# Designing a Minibinder Against a YlxR Family Protein

The target is a YlxR family protein from Pseudomonadota, a small bacterial protein whose sequence here may be only one domain of a longer chain. The binder is an 85-residue minibinder made of three helices. Every structure and every binding result below comes from computer modelling, and nothing has been measured at the bench.

Target sequence: MTAIKHVPLRTCAGTGQKHPQSALLRFVNVQGVPTPEVMLGATRAPGRGVYVLPTPEALAAAVKRKAFANRIKTNRPPVGWDEILPFLKNR

Starting binder sequence: SEKEALINFAINLQKIMAKVFRKLGNENLAKYFEDNAKMAEEKKEDYLKDGYTDFDFEEDKDQVISAGKFFLEMYSEEIEKVLSQ

Computed backbone of the complex, before any changes:
Amino acid sequence: MTAIKHVPLRTCAGTGQKHPQSALLRFVNVQGVPTPEVMLGATRAPGRGVYVLPTPEALAAAVKRKAFANRIKTNRPPVGWDEILPFLKNR
Amino acid sequence: SEKEALINFAINLQKIMAKVFRKLGNENLAKYFEDNAKMAEEKKEDYLKDGYTDFDFEEDKDQVISAGKFFLEMYSEEIEKVLSQ
Repeated sequence: MTAIKHVPLRTCAGTGQKHPQSALLRFVNVQGVPTPEVMLGATRAPGRGVYVLPTPEALAAAVKRKAFANRIKTNRPPVGWDEILPFLKNR
Repeated sequence: SEKEALINFAINLQKIMAKVFRKLGNENLAKYFEDNAKMAEEKKEDYLKDGYTDFDFEEDKDQVISAGKFFLEMYSEEIEKVLSQ
């Protein structure tokens, strides 16, 4: 008998929409810098993370909503932030 | 195998990102990725075992790929420099 596997849903901190956890980046606090995990099972850190769709728009929205400050207690820009700033200016 | 290829991708990407952040002067992130790559190498045989509960290939592969795409897009020039040396 094959067990049915439920995929955990998480809310994207940028868009507010629910997605399968596997479709989201999980940002954790790495010595004050929000950093997406590139992890396999055993290296996935326990505790709180901030889940964000892997798009510049979702990341920018998460920063605007202070998701990293509120959830993982850092005001430092996330990894990738300097790369998306020129894109946001042209909007 | 596809599972082994994904594990190798995750290890190699983190080794590359460690070099990128070291060149950018961010030793804390460089060490973070370096240590993660070492840990994943040490556990690679365990990840490949049937019934190993800390890694689920079907659940975890999309997240690994999504993280990889993120770093490749955001740091493409830096990655090319590291790979060209």

## The site

The binder sits against two target strands, roughly L25 to V30 and V33 to P36, and the loop that follows, E37 to A45. This surface is largely greasy, with V38, M39 and L40 exposed on the loop. Charged target residues E37, R44 and E83 are dotted around it, and P56, V79, G80 and I84 form a second patch further along.

In the starting design, helix 1 leans on target V38 and L40, helix 2 covers V30, T35 and the loop, and helix 3 runs from the loop to the second patch. Each variant below changes one or two binder residues in the best design so far.

## 1. N36L/Y75V

Binder N36, on helix 2, rests against target M39. Y75, near the end of helix 3, lies on target V79, and its side chain hydrogen-bonds to the backbone of G80. The binder with N36L/Y75V should bind the target far less avidly than the best design so far, by prediction, so the start stays in place. The model finds no reliable placement for either new side chain. Valine cannot make tyrosine's hydrogen bond, which may be part of the problem, but the two mutations can't be separated here.

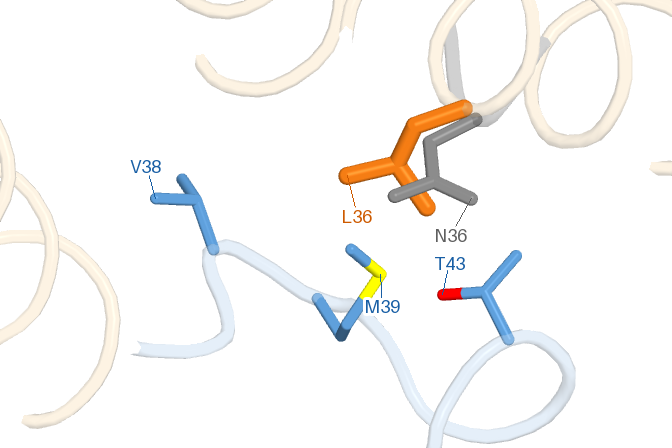
N36L, with the old side chain in gray, the new one in orange and target residues V38, M39 and T43 in blue, laid onto the earlier design's pose. Here and below, any dashes link polar atoms that lie close in one sampled model; the discussion ignores those that don't recur across predictions.

## 2. Y75S

This variant changes Y75 alone, the residue touching target V79 and G80. Binding is evaluated for Y75S, which is predicted to hurt it, so tyrosine stays. The serine has no dependable modelled position. It is polar like tyrosine but far smaller and has no ring, so lost contact with V79 is a likely reason.

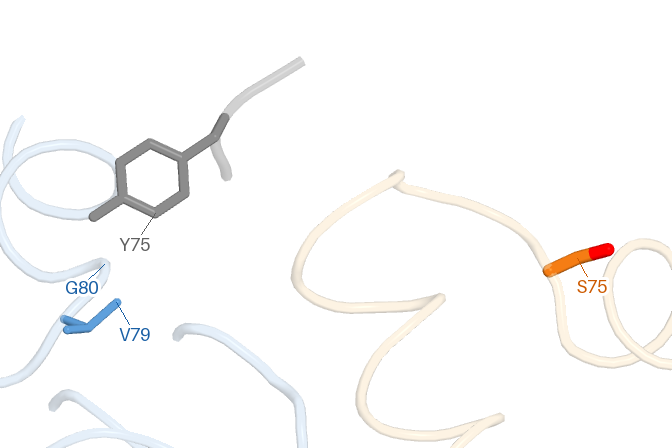
Y75S beside target residues V79 and G80, laid onto the earlier design's pose.

## 3. N36R

Back on helix 2, N36 still has only target M39 for company. Looking at N36R, the predicted call is that it enhances binding, and R36 is carried forward. The arginine forms a salt bridge with target E37, and its side chain hydrogen-bonds to the backbone of T43. Some contacts disappear elsewhere, including I7 on target L40, while binder Q63 now reaches target M39. The likely gain is a positive charge placed next to an acidic residue.

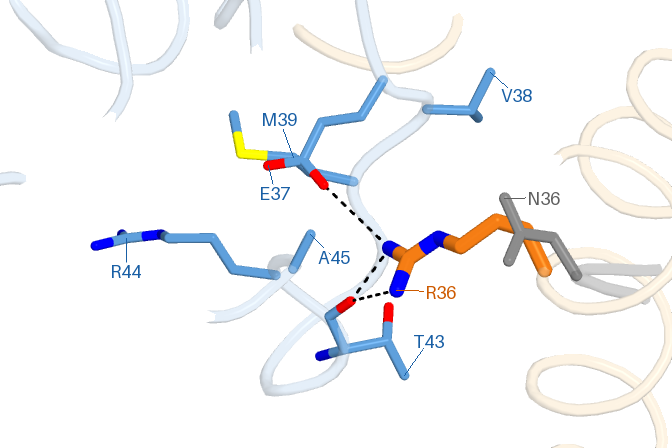
N36R with target residues E37, V38, M39, T43, R44 and A45.

## 4. R36L

The new arginine, paired with target E37 and bonded to T43, is swapped for leucine. The binder with R36L should bind the target less avidly than the best design so far, according to the model, so R36 remains. Leucine only grazes T43, and binder Y32 loses its contact with T35. Leucine has no charge to offer E37, which probably explains the drop.

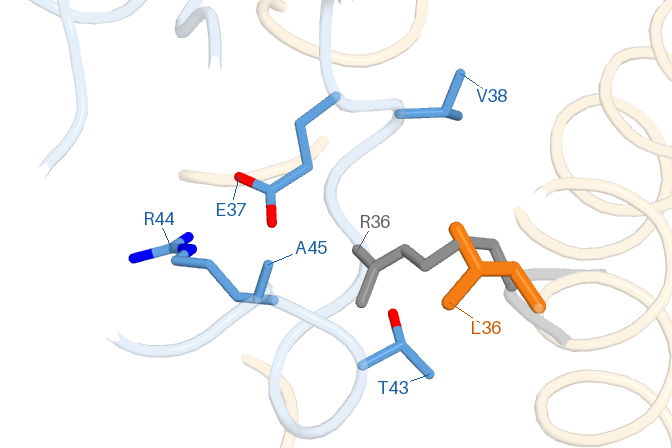
R36L with target residues E37, V38, T43, R44 and A45.

## 5. Q63Y

Binder Q63 is on helix 3, where it touches target M39. Binding is evaluated for Q63Y, which is predicted to help, and Y63 joins R36 in the best design so far. The tyrosine reaches S22, L24, L25, E37, V38, M39 and L40 on the target, and its side chain hydrogen-bonds to the backbone of R26 and E37. A large aromatic ring with a polar hydroxyl plausibly suits a greasy surface that also has exposed backbone.

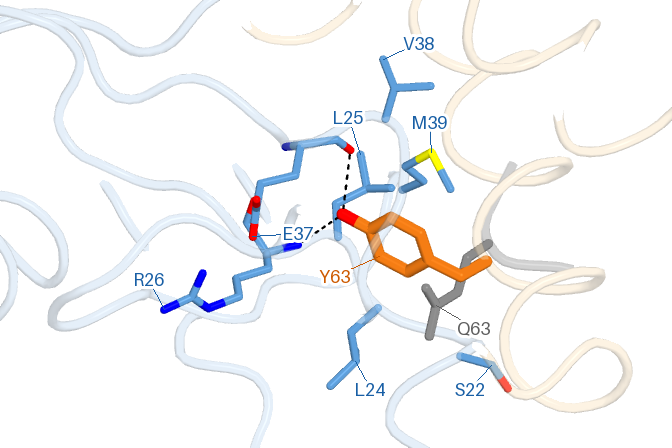
Q63Y with target residues S22, L24, L25, R26, E37, V38 and M39.

## 6. N28E/R36L

Binder N28, on helix 2, touches target Q31 and hydrogen-bonds to it. R36 holds E37 and T43 as before. Looking at N28E/R36L, the predicted call is reduced binding, and neither mutation is kept. E28 still touches Q31 but without the hydrogen bond, while L36 keeps T43 and loses the salt bridge. R36L also fell short on its own in variant 4, so losing the arginine probably matters here too; what N28E adds is unclear.

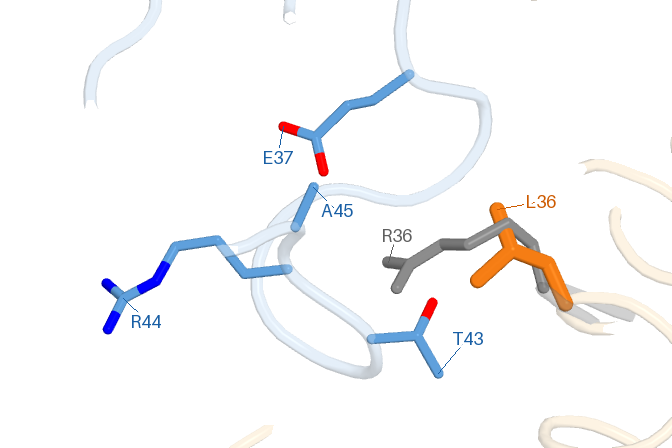
R36L, from the N28E/R36L variant, with target residues E37, T43, R44 and A45.

## 7. A40I

Binder A40, on helix 2, makes only slight contact with target M39 and T43. The binder with A40I should bind the target less avidly than the best design so far, in the model's estimate, so alanine stays. The isoleucine does gain contact with target L40. Meanwhile A10 loses M39, L13 loses V38 and Y63 loses L24. The extra bulk may push neighbouring side chains off better positions.

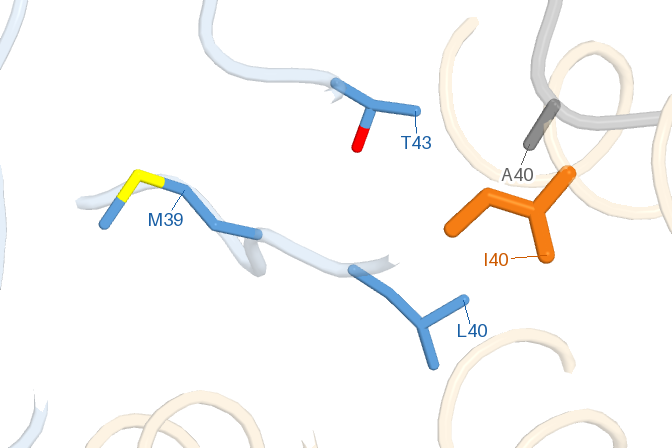
A40I with target residues M39, L40 and T43.

## 8. M74F

Binder M74, on helix 3, covers target G80, E83 and I84 in the second patch. Binding is evaluated for M74F, which is predicted to neither help nor hurt, so methionine stays. The phenylalanine keeps those contacts and adds T55, P56 and L59. However, A10, L13 and Y63 each lose a contact around the loop and strands. One large greasy side chain replaces another, so a near-even result is reasonable.

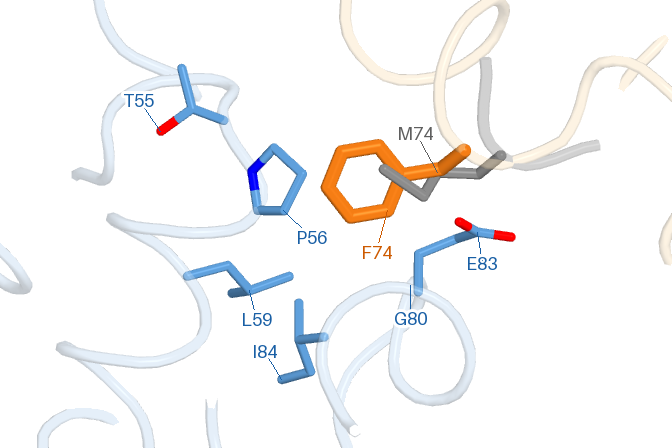
M74F with target residues T55, P56, L59, G80, E83 and I84.

## 9. A67H

Binder A67 is a small residue on helix 3, resting against target V38. Looking at A67H, the predicted call is much weaker binding, and the alanine is retained. On paper the histidine looks busy: it touches L25, P36 and V38, and its side chain hydrogen-bonds to the backbone of R26 and E37. But Y63 loses L24, L25 and its own bond to R26. The larger histidine probably crowds the tyrosine.

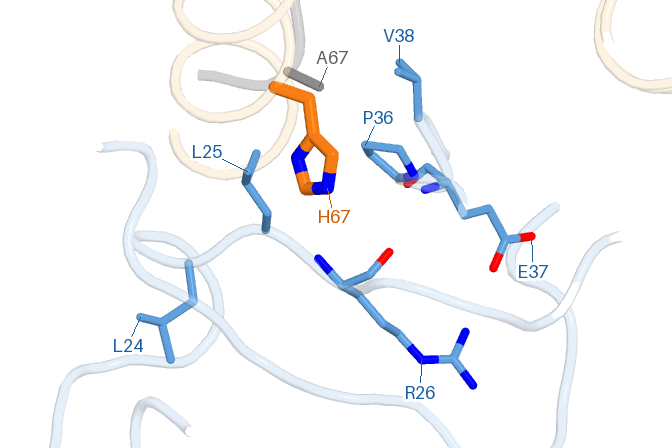
A67H with target residues L24, L25, R26, P36, E37 and V38.

## 10. R36D

This variant puts a negative charge where R36 bridges to target E37 and bonds to T43. The binder with R36D should bind the target far less avidly than the best design so far, the model predicts, so arginine holds its place. The aspartate has no trustworthy modelled contacts. Two negative charges close together would repel, a likely reason for the size of the loss.

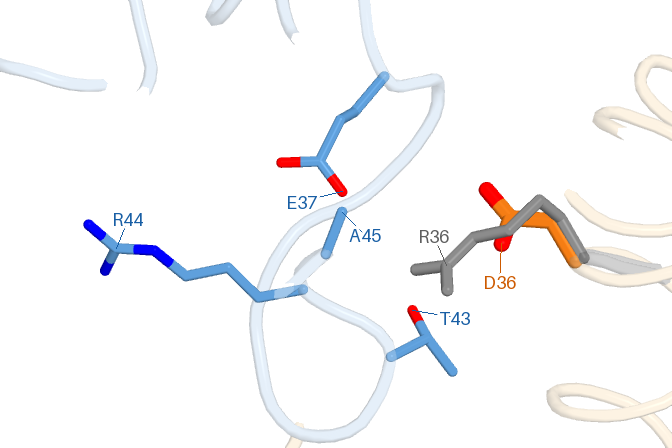
R36D with target residues E37, T43, R44 and A45, laid onto the earlier design's pose.

## 11. F71L

Binder F71, on helix 3, lies against target P36 and V38. Binding is evaluated for F71L, which is predicted to leave it about unchanged, and F71 stays. The leucine makes only light contact with P36, V38 and V79. Around it, F70 trades V79 for P54, and N28 loses its hydrogen bond to Q31. Leucine is smaller but still greasy, which may be enough here.

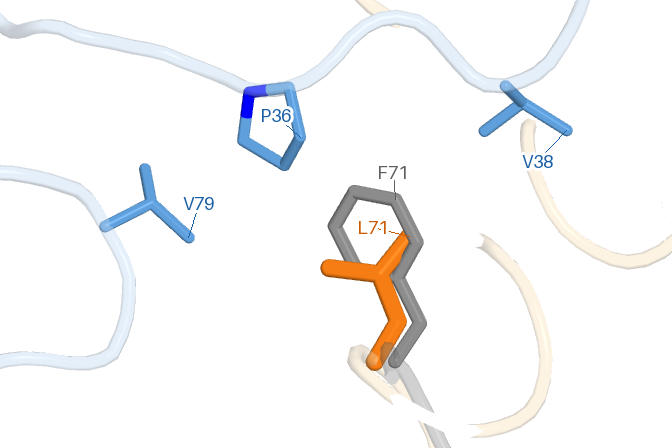
F71L with target residues P36, V38 and V79.

## 12. F21S/F70W

Binder F21, on helix 1, touches target V79. F70, on helix 3, covers L25, P36 and V79. Looking at F21S/F70W, the predicted call is a large loss of binding, and both phenylalanines stay. Neither replacement settles into a clear position. Serine gives up a greasy contact and tryptophan is bulkier than phenylalanine, so either could be at fault, and no variant tests them apart.

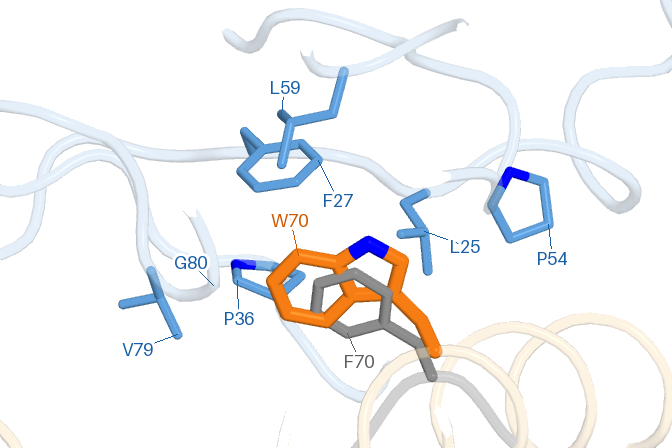
F70W, from the F21S/F70W variant, with target residues L25, F27, P36, P54, L59, V79 and G80.

## 13. Y52F

Binder Y52 sits in the loop between helices 2 and 3, just brushing target A42. The binder with Y52F should bind the target about as avidly as the best design so far, by prediction, so Y52 is left alone. The phenylalanine makes fuller contact with A42, and F55 picks up Q21. The mutation removes only a hydroxyl, and that group seems to do little here.

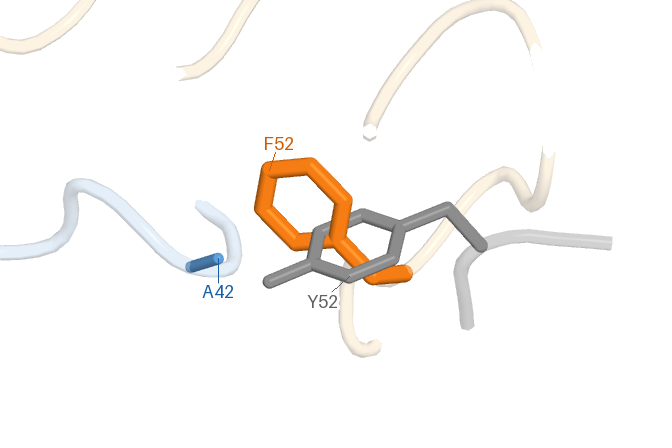
Y52F with target residue A42.

## 14. R36F/Y63D

Both residues carried forward so far change at once: R36, with its salt bridge to target E37, and Y63, with its broad contacts from S22 to L40. Binding is evaluated for R36F/Y63D, which is predicted to hurt it badly, so both originals stay. Neither new residue has a convincing modelled position. The variant removes a positive charge and a large aromatic ring, and adds a negative charge near E37. The shares of blame can't be divided.

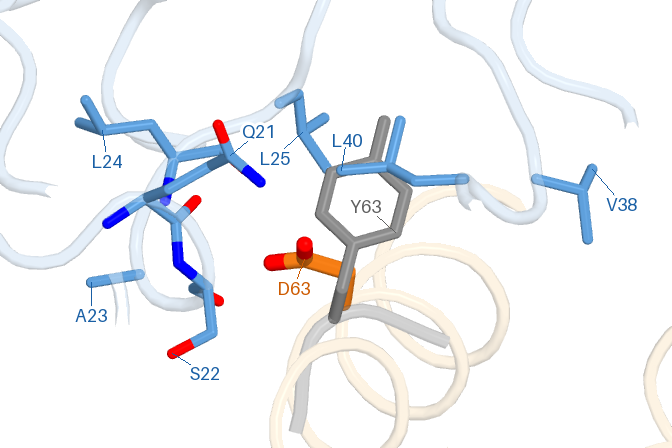
Y63D, from the R36F/Y63D variant, with target residues Q21, S22, A23, L24, L25, V38 and L40, laid onto the earlier design's pose.

## 15. F33N/F55Q

Binder F33, on helix 2, rests on target T35. F55, in the loop before helix 3, only skims G41. Looking at F33N/F55Q, the predicted call is far weaker binding, and both phenylalanines remain. N33 finds no stable partner on the target, Q55 drifts lightly against H6, and Y63 loses M39 and L40. Swapping greasy rings for polar side chains is a plausible cause, though the pair is not separated.

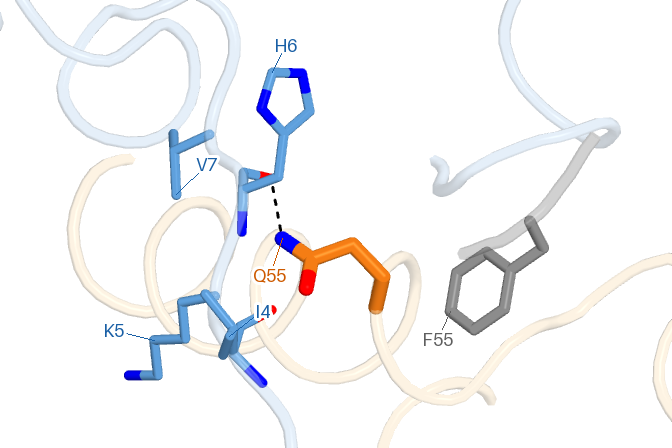
F55Q, from the F33N/F55Q variant, with target residues I4, K5, H6 and V7, the old binder laid onto the new pose.

## 16. S66N/M74F

Binder S66, on helix 3, lightly meets target S22 and L25. M74 covers G80, E83 and I84. The binder with S66N/M74F should bind the target more avidly than the best design so far, the model says, and both mutations are carried forward. The N66 side chain hydrogen-bonds to the backbone of S22, while F74 touches P56, G80 and E83. M74F alone made no real difference in variant 8, so the asparagine, or the pairing, is the likelier source. S66N is never tried alone.

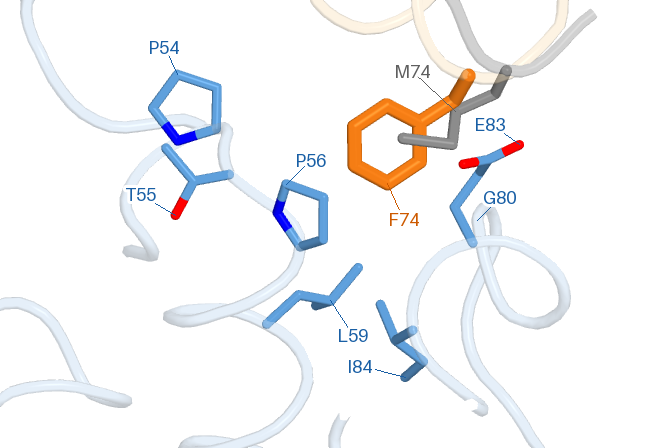
M74F, from the S66N/M74F variant, with target residues P54, T55, P56, L59, G80, E83 and I84.

## 17. F71I/F74L

Two helix 3 aromatics change: F71, on target P36 and V38, and the new F74, on P56, G80 and E83. Binding is evaluated for F71I/F74L, which is predicted to hurt it, so both rings stay. I71 has only faint contact with V38, and L74 touches E83 and I84. F70 also loses P36 and V79. Smaller side chains probably cover this greasy surface less well, but the two effects are not separated.

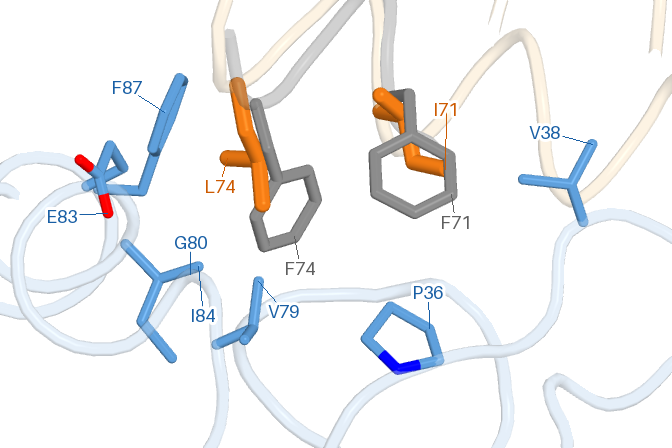
F71I/F74L with target residues P36, V38, V79, G80, E83, I84 and F87.

## 18. L29F

Binder L29, on helix 2, fits against target V30 and T35. Looking at L29F, the predicted call is a severe loss of binding, and leucine stays. The model gives no dependable placement for the phenylalanine. Both side chains are greasy, so size is the more likely problem: the ring may simply be too large for this spot.

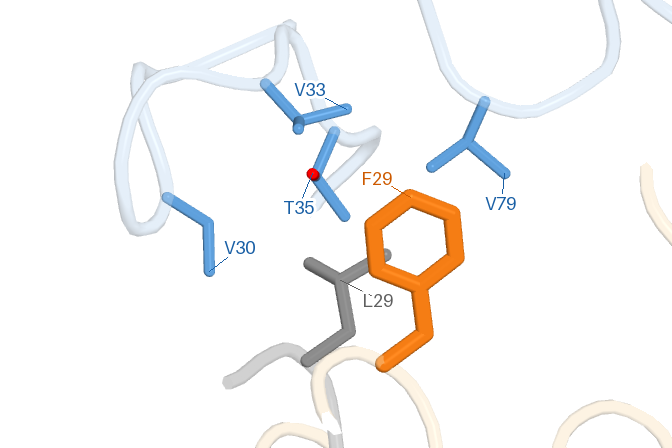
L29F with target residues V30, V33, T35 and V79.

## 19. R36H

R36 again contacts target E37 and T43. The binder with R36H should bind the target far less avidly than the best design so far, in the model's view, so R36 stays. The histidine touches M39 instead, and Y63 loses S22, L25 and its bond to R26. Histidine is shorter and usually carries little positive charge, so it is a weak partner for E37. Why it fares worse than leucine did is not clear from the contacts.

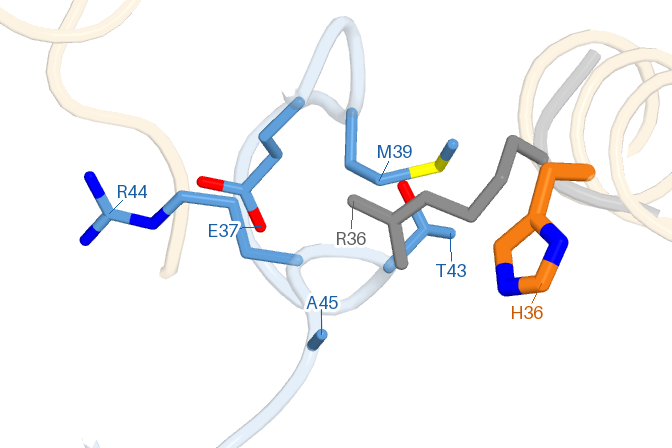
R36H with target residues E37, M39, T43, R44 and A45.

## The final design

The best design overall is the one from variant 16, carrying N36R, Q63Y, S66N and M74F. It is predicted to bind far better than the start.

Final binder sequence: SEKEALINFAINLQKIMAKVFRKLGNENLAKYFEDRAKMAEEKKEDYLKDGYTDFDFEEDKDYVINAGKFFLEFYSEEIEKVLSQ

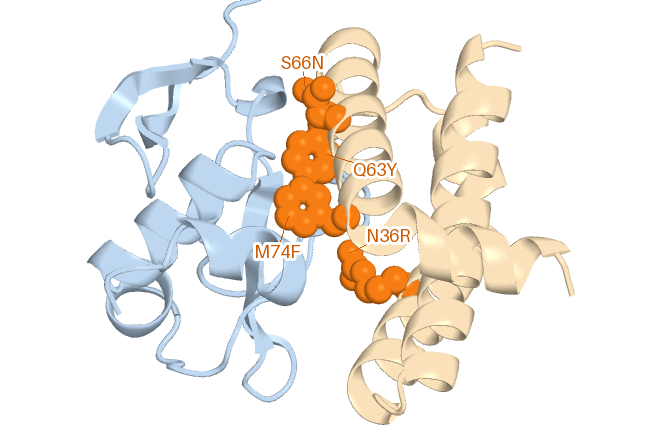
The whole final complex, with the target in pale blue, the binder in pale orange and the side chains that differ from the start (R36, Y63, N66 and F74) as orange spheres.

## What this target wants from a binder

The predictions favor a positive charge at binder position 36, beside target E37. Arginine beats the original asparagine, while leucine, aspartate and histidine all fall short of arginine when tried alone.

At position 63, they favor a large aromatic side chain that can also hydrogen-bond, covering the target from S22 to L40. Next to it, position 67 is best kept small, since histidine there disturbs the tyrosine. Position 40 also favors alanine over isoleucine. At position 66, asparagine looks useful for reaching the backbone of S22, although it was only tested together with M74F.

Toward V79 and G80, keep tyrosine at 75, where serine does worse. Position 74 accepts methionine or phenylalanine about equally, and position 71 tolerates leucine. Shrinking both 71 and 74 together is predicted to cost binding. Leucine at 29 should not grow into phenylalanine.

The greasy residues at 21, 33, 55 and 70 are sensibly left alone, but they were changed only in pairs, so their separate worth is uncertain. Above all, the modelling warns against negative charge near E37, and against added bulk that costs Y63 its contacts.